Client: The target is outer membrane lipoprotein Omp10 from Aureimonas.

Target sequence: MRPALVLASLVGAASALSGCQLEPQRQIALAPPQAVIEGQWNSVGGPVAYISSFSAGRFTSKTADGARVLADGSYTKTSPTQVAIIFTSTTRNTRESVNCNLMSAERLACVNSAGARFELARRAGV

Starting minibinder: SSEADKAFERFIMDVLKREMKKYLKLKKKDPKKADKKFRKSLRQIEAFLMIFFPGGKKILSKVKAAVADFFRKNPPPSQ

Folding the sequences together gives this model.
Amino acid sequence: MRPALVLASLVGAASALSGCQLEPQRQIALAPPQAVIEGQWNSVGGPVAYISSFSAGRFTSKTADGARVLADGSYTKTSPTQVAIIFTSTTRNTRESVNCNLMSAERLACVNSAGARFELARRAGV
Amino acid sequence: SSEADKAFERFIMDVLKREMKKYLKLKKKDPKKADKKFRKSLRQIEAFLMIFFPGGKKILSKVKAAVADFFRKNPPPSQ
């Protein structure tokens, strides 16, 4: 009733040596998976509602009423779940750095170089 | 620079005023919940300033002074 133990043993040893997975690794040259962050994202919590936008390497943040630009910069996708952002604070004209992690397709968790943490939630349809 | 800093300061102080109004309204119904939410809002204003207005010690000091004055006029509920 447990013939699988013997077969698993032999199959397991042969599979452990298989570098056959190397051929799927060649797909990386075509279009390696990267974080899918493009679009607009709402601030999560807090008394200041703002919208962050990621498009074509450009990062911007504006108050939700659109009246005030808070940040303008660029982003680089550093892994399938991570994004590095560099922006100029529009009020201080200083360069700021933020790292964000995709917690899910709909949620980014971010931290700046000073340790300030914030989250973004993807806006539907945009 | 003074114009951009003043406009941003006015914006932040208006945000703080709105949160103070929310606190006073909720305090009538549930003072401990109002205190908890207001303190969270204050931490979130500080975090927002650290992200988008780094090194803005004057604005942060002004926010803290306004909060201290507010609590003198509106003492928080039980400790």
């Amino acid at each position: 009733m447990r013939p699988a133990l013997v077969l698993a043993s032999l199959v397991g040893a042969a599979s452990a040596l298989s570098g056959c997975q190397l051929e799927p690794q060649r797909q990386i040259a075509l279009a390696p998976p990267q974080a899918v962050i493009e679009g607009q994202w709402n601030s999560v919590g807090g008394p200041v509602a703002y919208i962050s936008s990621f498009s074509a390497g450009r990062f911007t943040s504006k108050t939700a009423d659109g009246a005030r630009v808070l940040a303008d910069g660029s982003y680089t996708k550093t892994s399938p779940t991570q994004v590095a952002i560099i922006f100029t604070s529009t009020t201080r004209n200083t360069r700021e750095s933020v790292n964000c992690n995709l917690m899910s397709a709909e949620r980014l968790a971010c931290v700046n170089s000073a340790g300030a943490r914030f989250e973004l939630a993807r806006r539907a349809g945009v | 620079s003074s114009e951009a800093d003043k406009a941003f300061e006015r914006f932040i102080m208006d945000v703080l005023k709105r949160e103070m109004k929310k606190y006073l309204k909720l305090k009538k119904k549930d003072p401990k919940k109002a205190d908890k939410k207001f303190r969270k809002s204050l931490r979130q204003i500080e975090a927002f300033l650290m992200i988008f207005f780094p090194g803005g010690k004057k604005i942060l000091s002004k926010v803290k002074a306004a909060v201290a004055d507010f609590f003198r006029k509106n003492p928080p509920p039980s400790q």

Consultant: All structures and binding changes here are computational predictions, not measurements.

Client: True or false: p.Phe11Leu would cost the binder some of its binding.

Consultant: True, the predicted loss is large. In the binder's first helix, Phe11 rests against target Val48, Thr63 and Arg68. Leucine reaches only Val48, suggesting that this patch needs the ring's breadth.

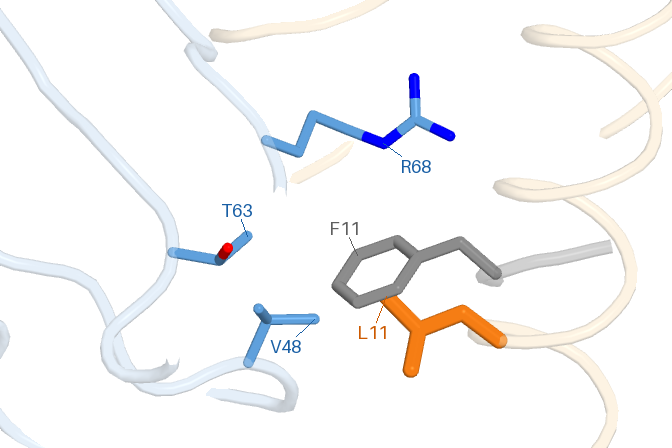
Close-up of p.Phe11Leu, with the old side chain gray, the new one orange, and target Val48, Thr63 and Arg68 blue. In every panel, a dashed line is a polar contact in that particular model; the text goes by what most predictions agree on, which may be fewer bonds.

Client: After p.Ala7Tyr, does the binder attach better?

Consultant: No, it is predicted to attach less well. Ala7, in the first helix, only grazes target Arg68. Tyrosine lies against that arginine, but binder Phe11 loses it, so the bulkier residue may displace a more useful contact.

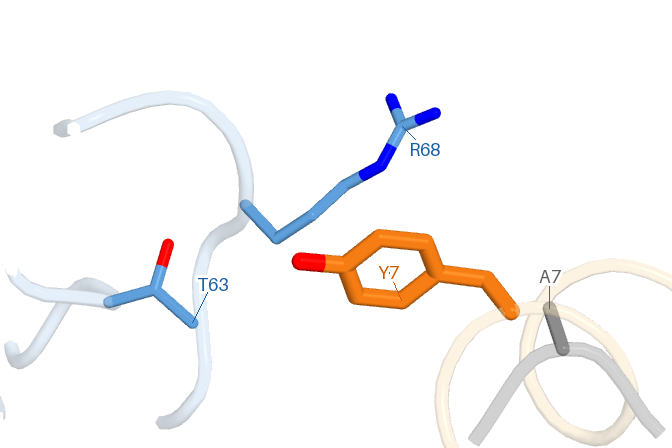
p.Ala7Tyr beside target Thr63 and Arg68.

Client: How does p.Asp5Gln with p.Pro54Glu alter recognition of the target?

Consultant: Predicted recognition worsens greatly. Binder position 5 stays marginal. Pro54, in the loop after the second helix, touches target Glu96 and forms a backbone hydrogen bond to target Arg92. Glutamate loses that bond and puts a negative charge near Glu96. Repulsion is plausible, though neither substitution is tested alone.

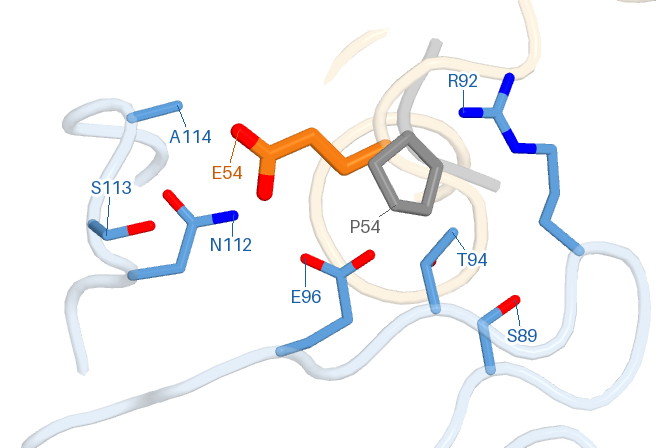
p.Pro54Glu with target Arg92, Glu96 and their neighbours.

Client: Is p.Phe53Leu worse at binding than the best design so far?

Consultant: Yes, it is modelled as worse. Phe53, in the same loop, leans on target Thr91 and Arg92, which leucine hardly reaches. Binder Phe11 also loses target Arg68, and binder Phe52 loses its backbone hydrogen bond to Thr91.

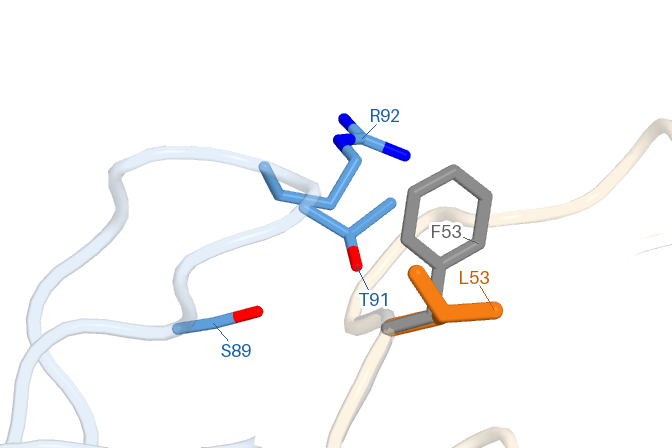
p.Phe53Leu beside target Ser89, Thr91 and Arg92.

Client: Is p.Phe53Gly likely to harm binding?

Consultant: No, it is predicted to be neutral. Glycine makes no lasting contact and the same Phe52 bond goes, while binder Ala4 gains target Thr91. The ring therefore seems dispensable, and the contacts don't clearly explain why leucine fares worse.

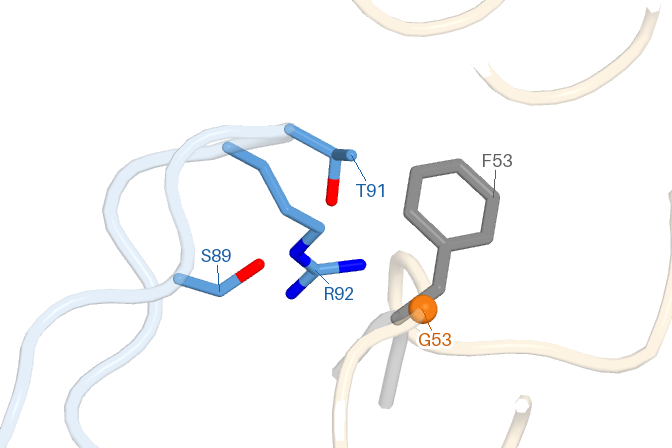
p.Phe53Gly beside target Ser89, Thr91 and Arg92.

Client: Your verdict on p.Asp5Glu: a help, a hindrance, or neither?

Consultant: A predicted help. From the first helix, Asp5 only brushes target Thr91 and Arg92. Glutamate carries the same charge one carbon further, apparently the reach needed for its new salt bridge with Arg92. This becomes the best design so far.

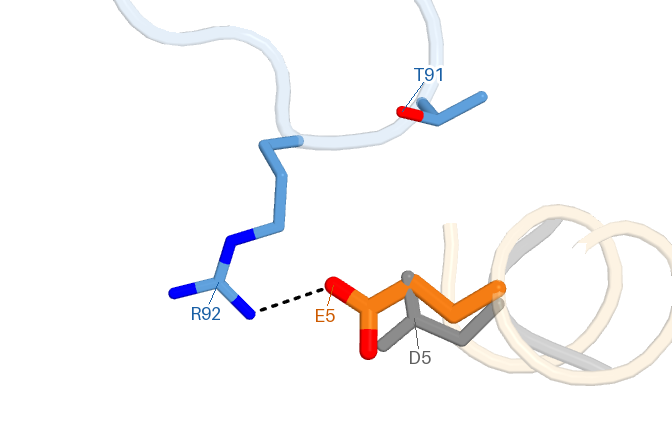
p.Asp5Glu beside target Thr91 and Arg92.

Client: True or false: p.Phe11Tyr with p.Ser41Val would cost some binding.

Consultant: True, computed binding falls sharply. Tyrosine keeps phenylalanine's contacts with target Val48, Thr63 and Arg68. Valine, in the second helix, presses on target Pro47, which serine only skims. The contacts don't explain the loss; burying tyrosine's hydroxyl might be costly, but either substitution could be responsible.

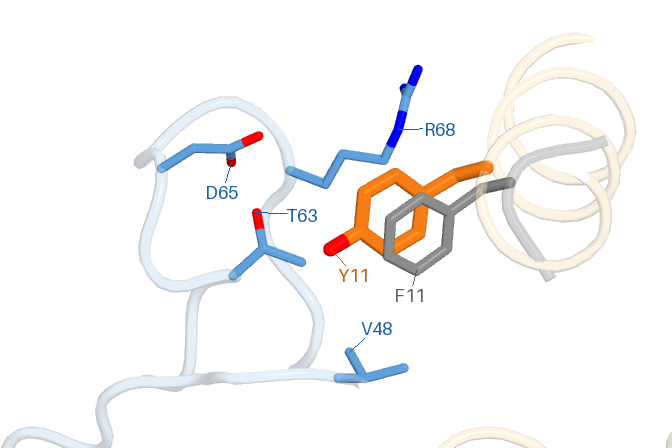
p.Phe11Tyr with target Val48, Thr63, Asp65 and Arg68.

Client: After p.Phe8Leu with p.Gln44Ser, does the binder attach better?

Consultant: No, predicted attachment is weaker. Leucine keeps the first helix's contact with target Thr91. In the second helix, Gln44 hydrogen-bonds to the backbone of target Gly46, and serine appears too short to do so. Binder Phe52 and Pro54 also lose backbone bonds to target Thr91 and Arg92, so the cause may be shared.

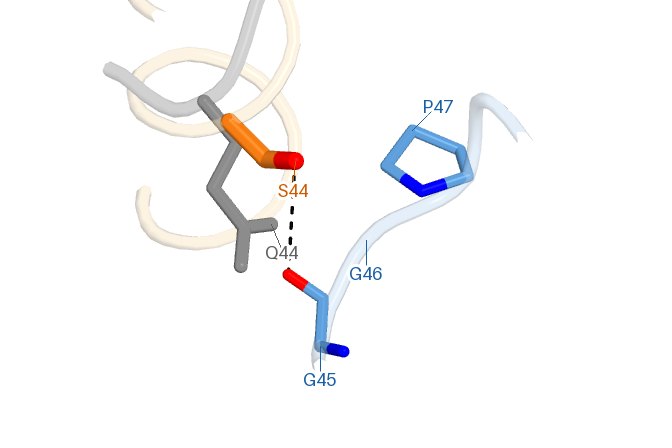
p.Gln44Ser beside target Gly45, Gly46 and Pro47.

Client: How does p.Ala47Lys with p.Met50Gln alter recognition?

Consultant: Predicted recognition improves. Both sit in the second helix. Ala47 has no stable contact, whereas the long lysine lies along target Arg117 and hydrogen-bonds to its backbone. Glutamine keeps methionine's backbone bond to target Asn112, with less contact at target Ala116. The lysine's bond may explain the gain, but this step doesn't isolate it. Both are carried forward.

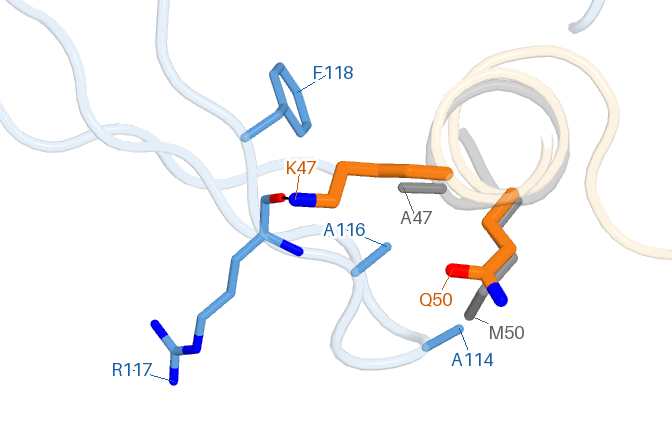
p.Ala47Lys and p.Met50Gln with target Ala116, Arg117 and Phe118.

Client: Is p.Phe8Met with p.Gly56Ala worse than the best design so far?

Consultant: No, modelled binding is equivalent. Binder Phe8 here touches target Arg68 and Thr91; methionine keeps only Arg68. Binder Ser1 and Ala4 pick up Thr91, perhaps compensating, while position 56 stays clear of the target. Neither substitution is kept.

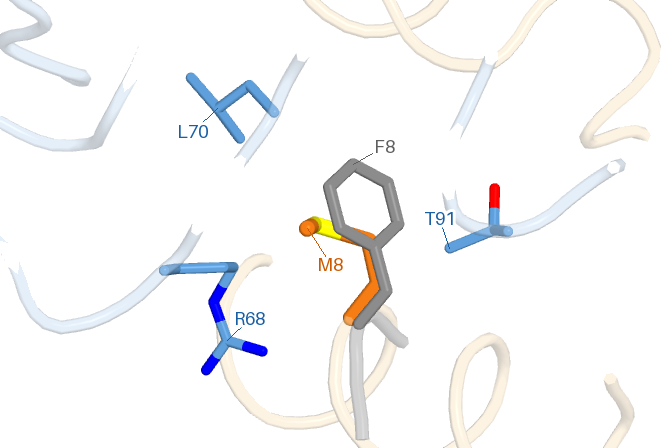
p.Phe8Met with target Arg68, Leu70 and Thr91.

Client: Is p.Glu19Gln with p.Phe53Tyr likely to be harmful?

Consultant: No, the prediction is neutral. Position 19, in the first helix, meets target Pro47 with or without its charge, and tyrosine covers target Thr91 and Arg92 as phenylalanine does. The pair is not carried forward.

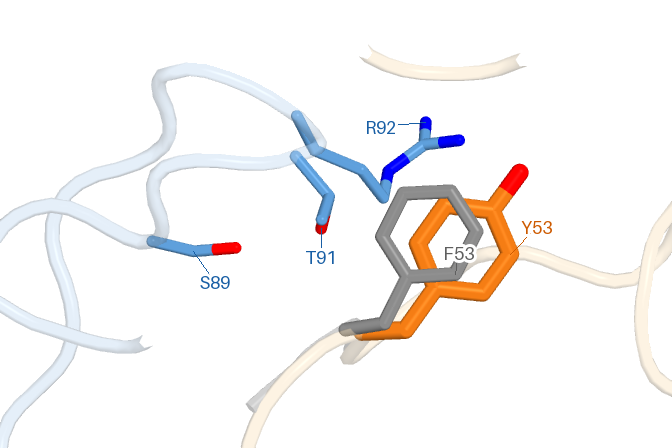
p.Phe53Tyr beside target Ser89, Thr91 and Arg92.

Client: Your verdict on p.Ser41Gln with p.Phe48Tyr: help, hindrance, or neither?

Consultant: A large predicted hindrance. Glutamine adds contact with target Pro47. Tyrosine, in the second helix, keeps phenylalanine's place against target Val48, Tyr50 and Leu70, while binder Lys47 stops lying along target Arg117. A hydroxyl may suit that greasy patch poorly, although glutamine could share the blame.

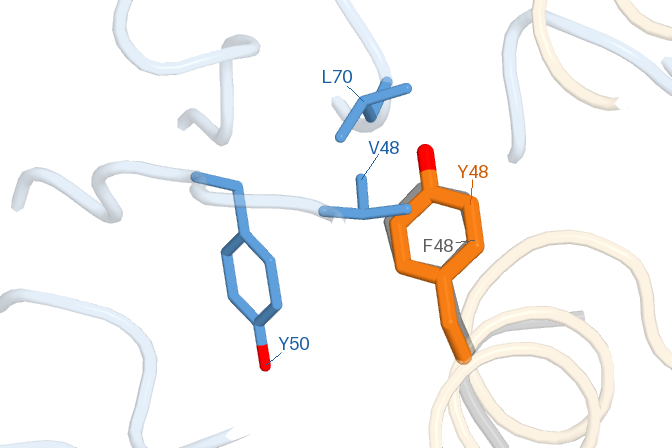
p.Phe48Tyr with target Val48, Tyr50 and Leu70.

Client: True or false: p.Phe48Val with p.Phe53Asn would cost some binding.

Consultant: False; it gains predicted binding. Valine keeps target Val48 and Tyr50 but gives up Leu70, which binder Phe8 now reaches. Asparagine stays against target Arg92 and hydrogen-bonds to Thr91, a polar partner for a polar loop. Binder Ile12 also takes over target Val48 from binder Val15. The smaller residues may let the first helix resettle, though neither earns the credit alone. Both are kept.

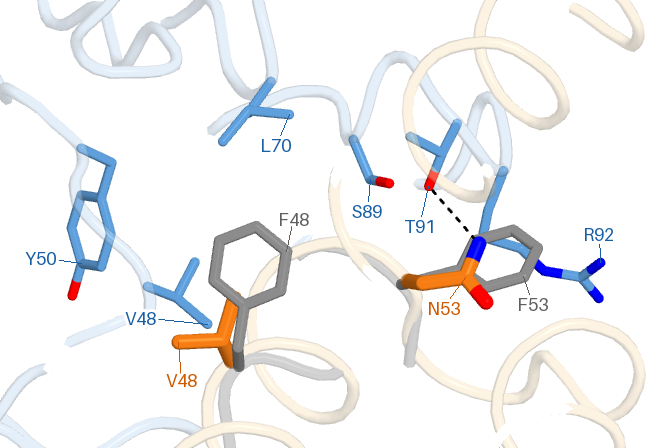
p.Phe48Val and p.Phe53Asn with target Val48, Tyr50, Leu70, Thr91 and Arg92.

Client: After p.Ile12Phe, does the binder attach better?

Consultant: No, it is expected to attach less well. Both side chains touch target Val48, but with phenylalanine, binder Glu5 loses its salt bridge, Lys47 its packing against target Arg117, and Phe52 its bond to target Thr91. The ring may nudge the whole binder aside.

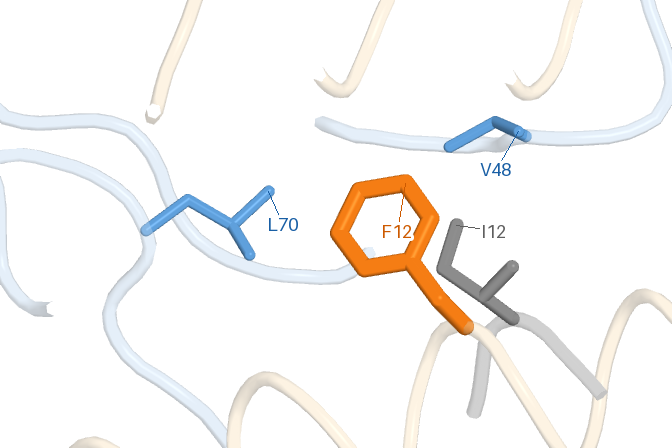
p.Ile12Phe beside target Val48 and Leu70.

Client: How does p.Ile12Gln with p.Asn53Pro alter recognition?

Consultant: Predicted recognition worsens greatly. No reliable bound arrangement emerges, so the new contacts are unknown. Glutamine would bring a polar group to hydrophobic target Val48, while proline would restrict the loop and forfeit asparagine's hydrogen bond to target Thr91.

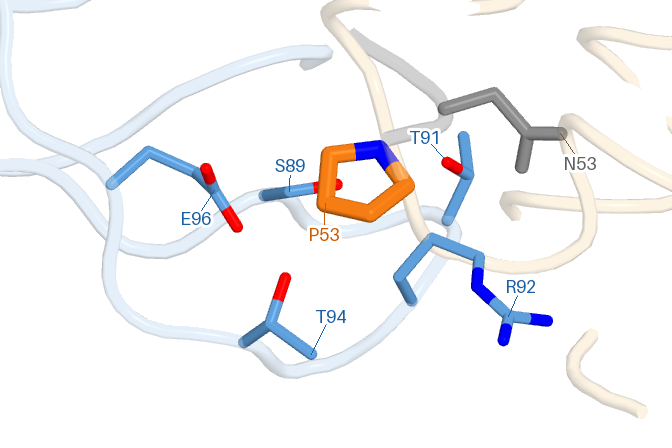
p.Asn53Pro laid onto the earlier design's pose, near target Thr91 and Arg92.

Client: Is p.Val48Tyr with p.Ile51Met worse than the best design so far?

Consultant: Yes, far worse in the prediction. Binder Val48 meets target Val48 and Tyr50, and binder Ile51, in the same helix, meets target Phe118. The variant cannot be placed with confidence. Both steps with tyrosine at position 48 fare badly, which casts suspicion on it, but each includes another substitution.

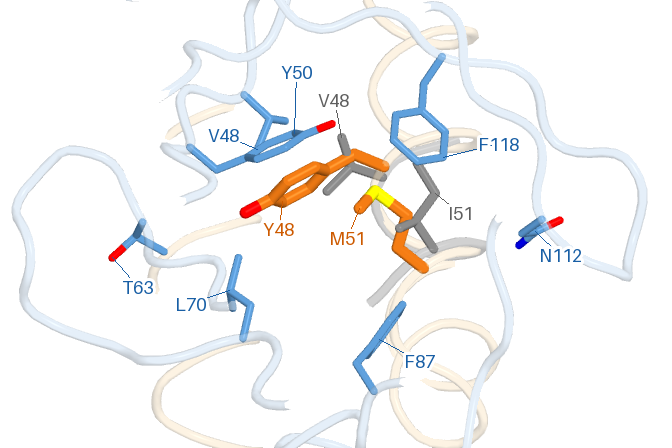
p.Val48Tyr and p.Ile51Met laid onto the earlier design's pose, near target Val48, Tyr50 and Phe118.

Client: Is p.Phe52Met likely to be harmful?

Consultant: Yes, it is predicted to be very harmful. At the end of the second helix, Phe52 nestles among target Tyr50, Ser61, Leu70 and Ala71. Methionine keeps the backbone bonds to target Ser89 and Thr91 but loses Ser61 and Ala71. A slim, flexible chain probably cannot fill this site as the ring does.

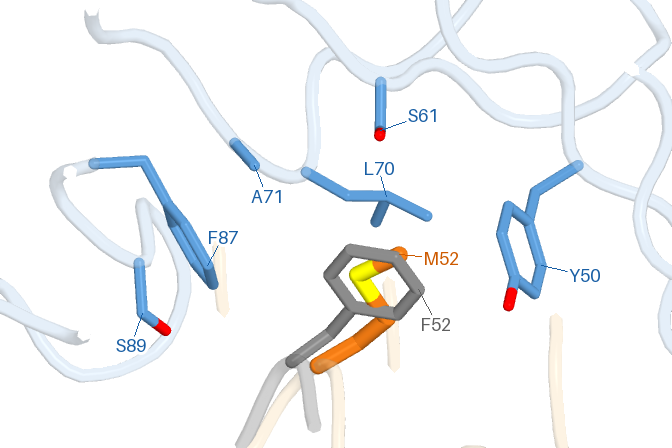
p.Phe52Met with target Tyr50, Ser61, Leu70 and Ala71.

Client: Your verdict on p.Gln44Trp with p.Phe52Met: help, hindrance, or neither?

Consultant: A large predicted hindrance. Binder Gln44 lies against target Gly45 and Gly46, and Phe52 fills its site, but the variant has no dependable placement. Since p.Phe52Met alone is already very damaging, tryptophan's part is unknown.

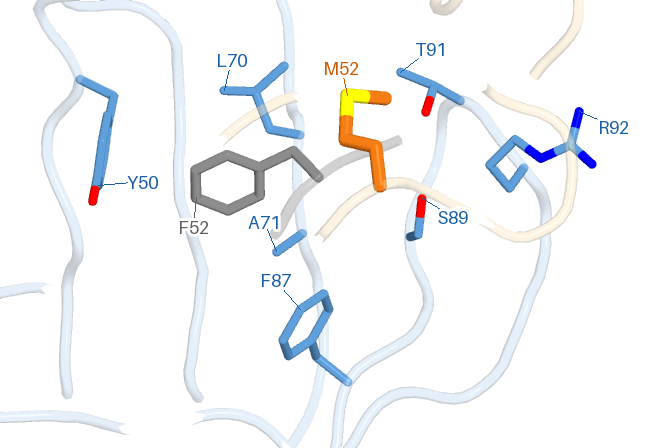
p.Phe52Met laid onto the earlier design's pose, near target Tyr50, Leu70, Ala71 and Phe87.

Client: Which design is best overall?

Consultant: The one carrying p.Asp5Glu, p.Ala47Lys, p.Phe48Val, p.Met50Gln and p.Phe53Asn. It is predicted to bind far better than the start, with a confidently modelled interface.

Final design: SSEAEKAFERFIMDVLKREMKKYLKLKKKDPKKADKKFRKSLRQIEKVLQIFNPGGKKILSKVKAAVADFFRKNPPPSQ

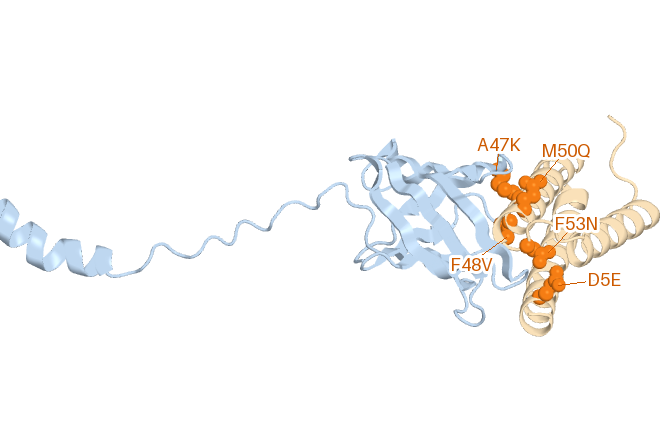
The final complex, with the target pale blue, the binder pale orange, and side chains that differ from the start as orange spheres.

Client: What does this target want from a binder?

Consultant: The predictions favor a hydrophobic centre. Binder Phe52 sits on the target's strands around Tyr50 and Leu70, and binder Phe11 covers target Val48 and Thr63; both appear to need their rings. Nearby, compact branched residues suit binder positions 12 and 48, the latter shown only alongside Asn53.

Around that centre, they favor polar side chains that reach a partner: binder Glu5 to target Arg92 and, on evidence from paired substitutions, Lys47 to the backbone of target Arg117 and Asn53 to target Thr91.

They disfavor bulky rings at binder positions 7 and 12, and leucine at 53. More tentatively, they argue against tyrosine at 11 or 48, a short side chain at 44, proline at 53, and a negative charge facing target Glu96.